Substitutions in an antibody Fv against a NifU domain protein

The target is the NIF system FeS cluster assembly NifU C-terminal domain-containing protein from the Bacteroidota/Chlorobiota group.

Target sequence: MHNREELLARIESSLEAIRPHLEADGGNVEVVDFTDEHIVKIRLLGACSDCSMSLMTIRAGIEEAIKRVVPEVAGVEPVTDIF

Starting Fv, with VH and VL each numbered sequentially: VH: QVQLVQSGAEVKKPGSSVKVSCKASGGSFEFFVFSWVRQAPGQGLEYLGWILPSKDLTKYNEKFKGRVTITADKSTSTAYMELSSLRSEDTAVYYCARGILIGRRRTVSLNYWGQGTMVTVSS VL: DVVMTQSPLSLPVTLGQPASISCRSSQSLVDSNGNNLLYWFQQRPGQSPRRLIYKVFIRASGVPDRFSGSGSGTDFTLKISRVEAEDVGVYYCMQSIEGIATFGQGTKLEIK

All structures and binding effects here come from computation rather than measurement.

VH I100, in CDR-H3, rests against A9 and E12 on a target helix. Could I100H cost the binder some of its grip?

Prediction: Yes, the grip loosens greatly, and no reliable pose emerges. A polar ring probably fits poorly where the aliphatic side chain sat.

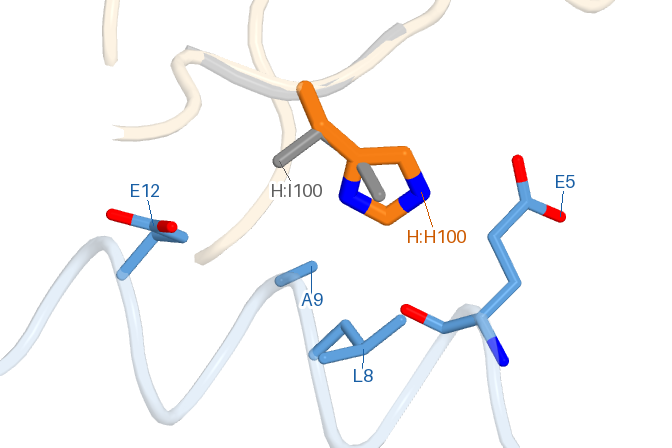
VH I100H is overlaid on the parent's pose, with the old side chain gray, the new one orange, and target E5, L8, A9 and E12 blue. In every panel, a dashed line is a polar contact in that particular model; the description keeps to bonds found in a majority of the models.

In CDR-H3, the VH G103 backbone hydrogen-bonds to target E12, while VH R105 grazes target E30. How does binding shift, if at all, with G103H+R105N?

Prediction: It shifts far downward, leaving the pose uncertain. The loop may need glycine's small size or flexibility, though the two effects cannot be separated.

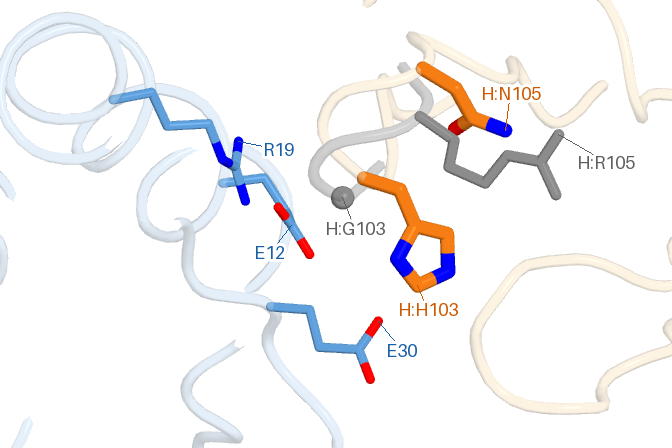
VH G103H+R105N is shown with target E12, R19 and E30.

VH K55 in CDR-H2 touches target A17, and VH N111 in CDR-H3 hydrogen-bonds to target E5. What verdict would you give K55F+N111D?

Prediction: Favourable; binding goes up, and this variant becomes the parent. VH F55 lies across target S14, E16 and A17, while VH D111 puts a negative charge near target E5. Broader packing may outweigh that repulsion, but neither substitution is tested alone.

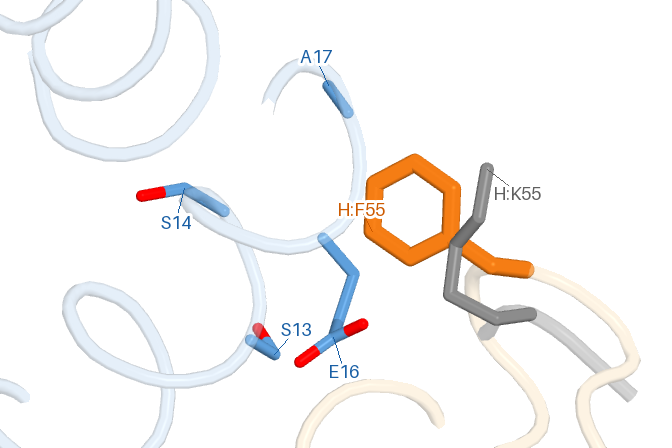
VH K55F is shown with target S13, S14, E16 and A17.

VH L52 in CDR-H2 touches target S13. VL N33 in CDR-L1 contacts target V32 and hydrogen-bonds to target R43 and the V31 backbone. Could VH L52I+VL N33S weaken the hold?

Prediction: Yes, severely, with no dependable pose. Serine may be too short to bridge those strand residues, or isoleucine's branching may fit badly.

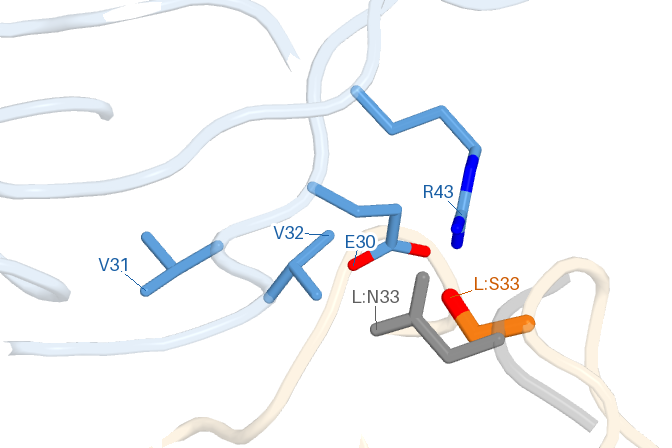
VL N33S is overlaid on the parent's pose beside target E30, V31, V32 and R43.

VH S54, in CDR-H2, only brushes target S13. Which way, if any, does S54Y move binding?

Prediction: Far downward, and the binder cannot be placed with confidence. Tyrosine may be too bulky next to VH F55.

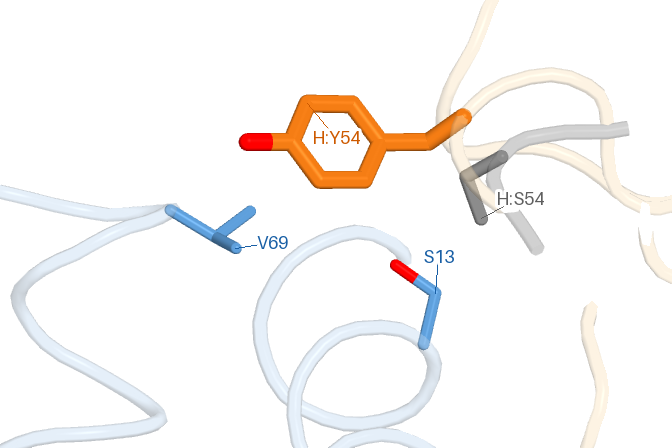
VH S54Y is shown with target S13 and V69.

In CDR-H3, VH R104 lies against target N28, E30 and L45, with a backbone hydrogen bond to E30. VH R106 forms salt bridges with target E16 and E23, close to target R19. How would you judge R104A+R106D?

Prediction: Strongly unfavourable; binding drops, and the pose is unresolved. Alanine offers less packing surface, and aspartate would probably repel the glutamates that arginine attracted.

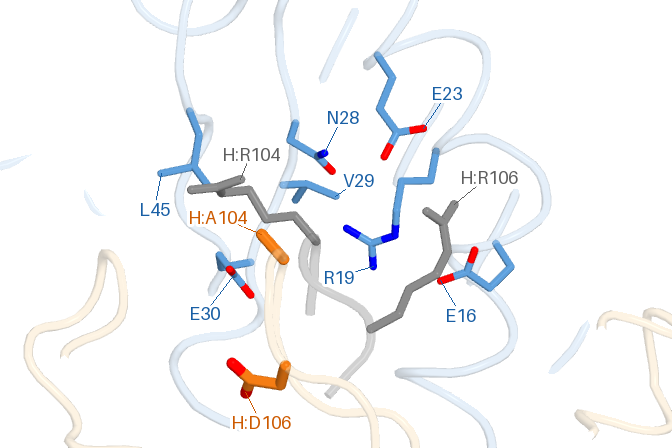
VH R104A+R106D is overlaid on the parent's pose near target E16, R19, E23, N28, E30 and L45.

VH R98, at the base of CDR-H3, forms a salt bridge with target E5. Could R98S loosen the grip?

Prediction: Yes, it loosens. Serine makes no lasting target contact. VL R51 picks up a salt bridge to target E5, apparently without making up the loss.

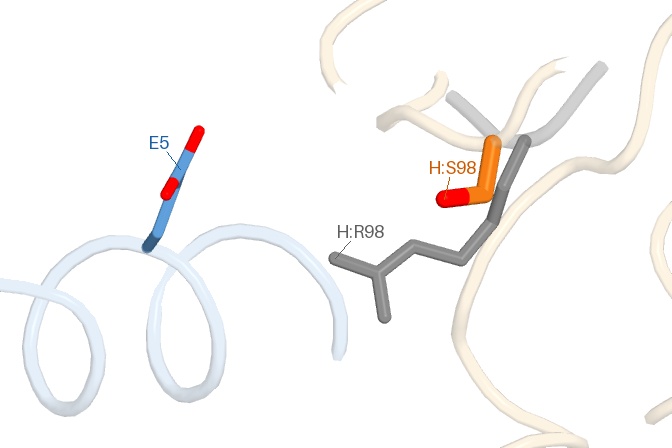
VH R98S is shown with target E5.

VH V33, in CDR-H1, has no consistent contact with the target. How does binding respond, if at all, to V33A?

Prediction: It shifts upward, and V33A joins the parent. Alanine also stays off the target, although VH S28 gains a hydrogen bond to target R10. The loop may settle differently, but contacts at the substituted position do not explain the gain.

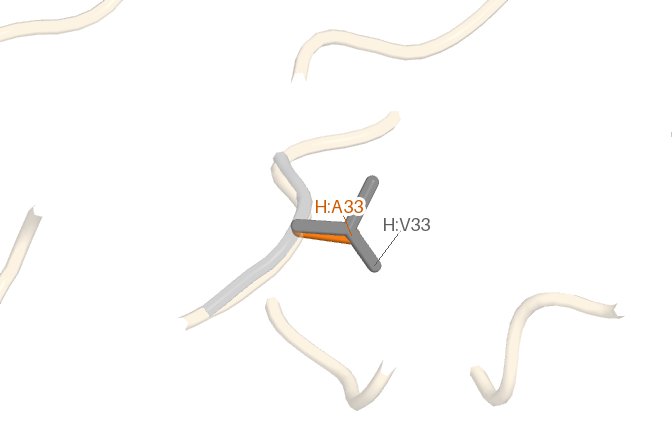
VH V33A is shown with no target residue near enough to draw.

VH F32 in CDR-H1 sits against target E6 and A9, while VL N33 hydrogen-bonds to target R43 and the V31 backbone. What is your verdict on VH F32V+VL N33R?

Prediction: Unfavourable; binding falls steeply, with no trustworthy pose. Valine may leave a gap at the helix, and arginine may repel target R43. Either could be responsible.

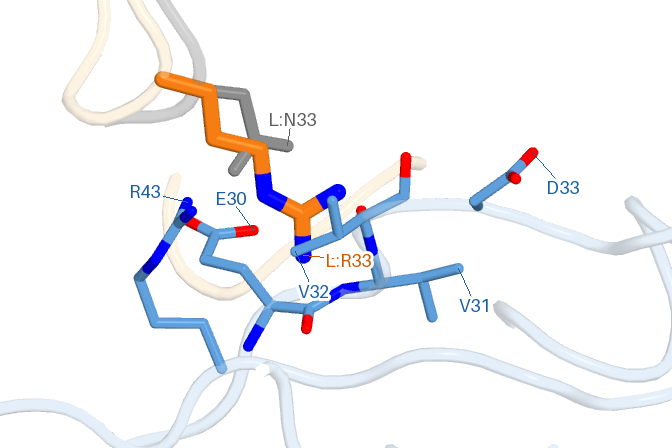
VL N33R is overlaid on the parent's pose beside target E30, V31, V32, D33 and R43.

In the parent carrying VH A33, VH S54 still just skims target S13. Could S54Y cost grip in this setting?

Prediction: Yes, a great deal, and the pose is again uncertain. The smaller residue in CDR-H1 apparently does not help tyrosine fit.

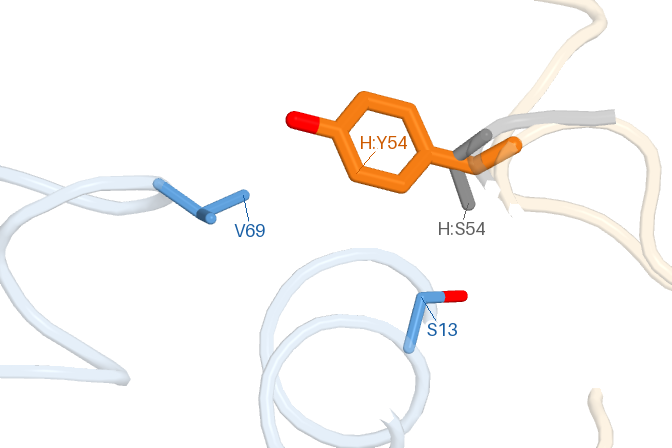
VH S54Y appears beside target S13 and V69.

Next to VH S54 and its light touch on target S13, VH F55 covers target E16 and A17. How does binding shift, if at all, with S54Y+F55L?

Prediction: It shifts upward, and both substitutions enter the parent. VH Y54 settles against target S13, VH L55 keeps the contacts with target E16 and A17, and VH F31 gains a backbone hydrogen bond to target S13. Since S54Y alone fares badly in the same parent, leucine probably leaves room that phenylalanine denies.

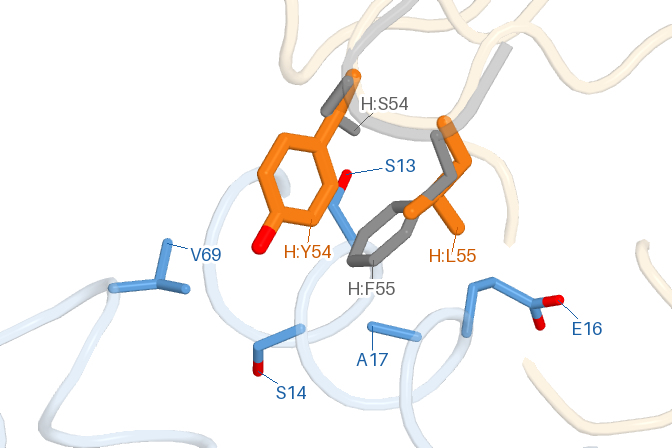
VH S54Y+F55L is shown with target S13, S14, E16, A17 and V69.

VH L55 now touches target E16 and A17, and VL S32 in CDR-L1 hydrogen-bonds to target E30. How would you rate VH L55F+VL S32G?

Prediction: Very unfavourable; binding goes far down. VH F55 reaches the same residues, but VH Y54 moves from target S13 to V69, and VH L52 loses target E16. VL G32 only grazes target E30 and R43. This fits crowding between adjacent aromatic rings, though the lost hydrogen bond may also matter.

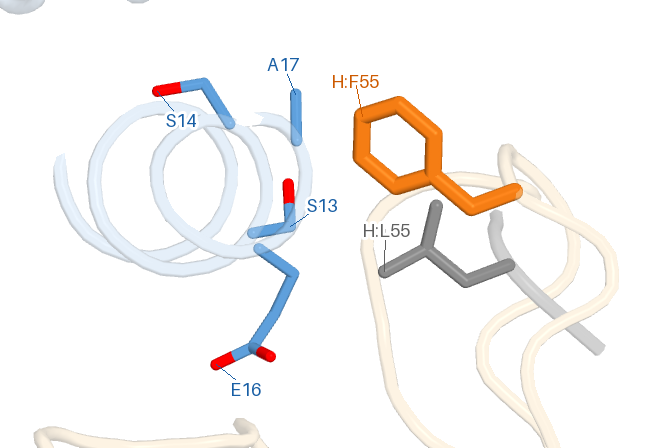
VH L55F is shown with target S13, S14, E16 and A17.

VH F32 contacts target E6 and A9, and the VH G103 backbone hydrogen-bonds to target E12. Could F32R+G103H weaken the grip?

Prediction: Yes, sharply, and no convincing pose is found. Both positions also feature in earlier losing pairs, suggesting that the ring, the glycine or both matter.

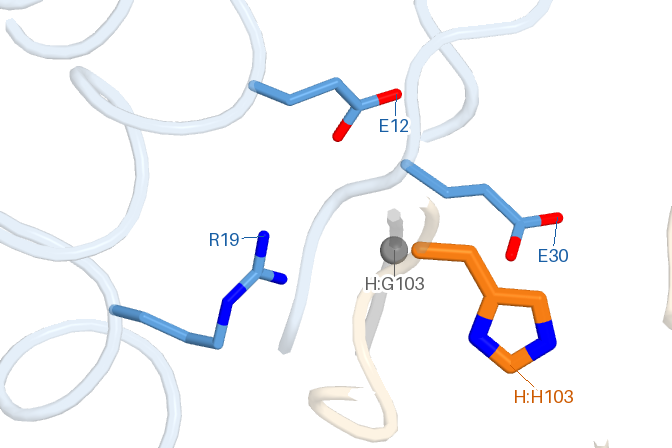
VH G103H is shown with target E12, R19 and E30.

VH S28 in CDR-H1 hydrogen-bonds to target E6. VH R104 contacts target R19, N28 and L45, and holds target E30 by a salt bridge and a backbone hydrogen bond. Where does binding go with S28A+R104S?

Prediction: It stays about level, and the parent is kept. VH A28 scarcely reaches target E6. VH S104 retains the contact with target N28 and the backbone bond, and trades the salt bridge for a hydrogen bond to target E30. Arginine thus seems replaceable here, hinting that R106D drove the earlier loss, although alanine could not bond as serine does.

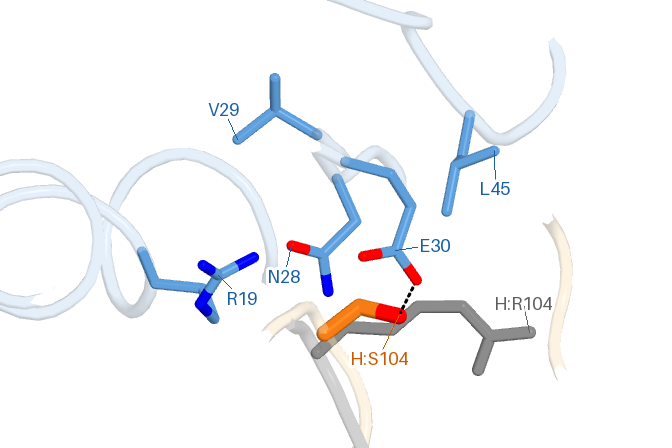
VH R104S is shown with target R19, N28, V29, E30 and L45.

VH F31, in CDR-H1, nestles among target R10, S13 and V69, with a backbone hydrogen bond to S13. What verdict would you give F31Q?

Prediction: Unfavourable; binding goes down. Glutamine still touches target R10 and S13 but loses V69 and the backbone bond. The hydrophobic ring probably fills this site better.

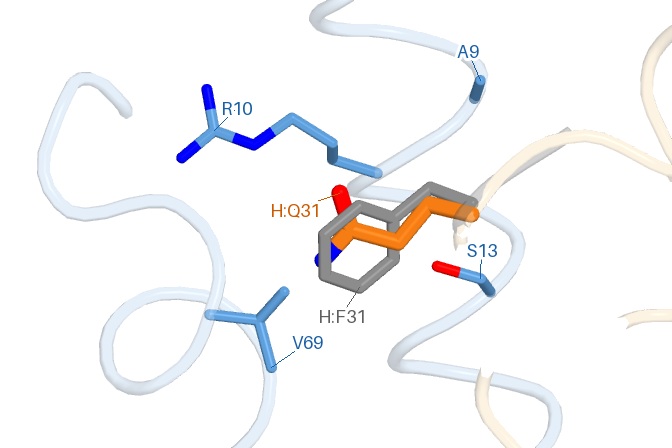
VH F31Q is shown with target A9, R10, S13 and V69.

The best design carries VH V33A+S54Y+K55L+N111D. Its interface is confidently modelled, and it is predicted to bind far better than the start.

Its sequence is: VH: QVQLVQSGAEVKKPGSSVKVSCKASGGSFEFFAFSWVRQAPGQGLEYLGWILPYLDLTKYNEKFKGRVTITADKSTSTAYMELSSLRSEDTAVYYCARGILIGRRRTVSLDYWGQGTMVTVSS VL: DVVMTQSPLSLPVTLGQPASISCRSSQSLVDSNGNNLLYWFQQRPGQSPRRLIYKVFIRASGVPDRFSGSGSGTDFTLKISRVEAEDVGVYYCMQSIEGIATFGQGTKLEIK

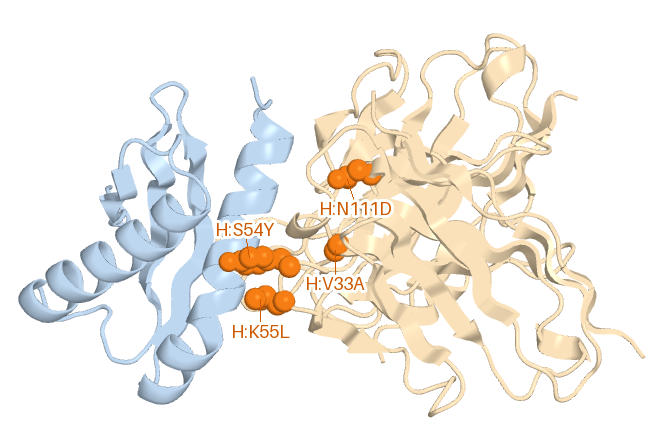
The whole final complex shows the target in pale blue and the binder in pale orange, with side chains that differ from the start as orange spheres.

Along the target helix, the predictions favour hydrophobic packing: an aromatic ring at VH 31, an aliphatic side chain at VH 100 and, less certainly, phenylalanine at VH 32 and leucine at VH 52. Tyrosine at VH 54 is favoured when paired with leucine at VH 55. Away from direct contact, alanine does better than valine at VH 33.

The target's glutamates appear to want positive or hydrogen-bonding partners: VH R98 for target E5, the VH G103 backbone for target E12, and VH R106 for target E16. VH D111 is a tolerated exception. On the target strands, the predictions favour the small polar VL S32 and N33, while VH 104 seems to accept arginine or serine. Among these polar positions, only VH R98 is tested alone.

The predictions argue against adjacent aromatic rings at VH 54 and 55, polar replacements at VH 31 or 100 and, more tentatively, bulk at VH 103, a negative charge at VH 106 or a positive one at VL 33.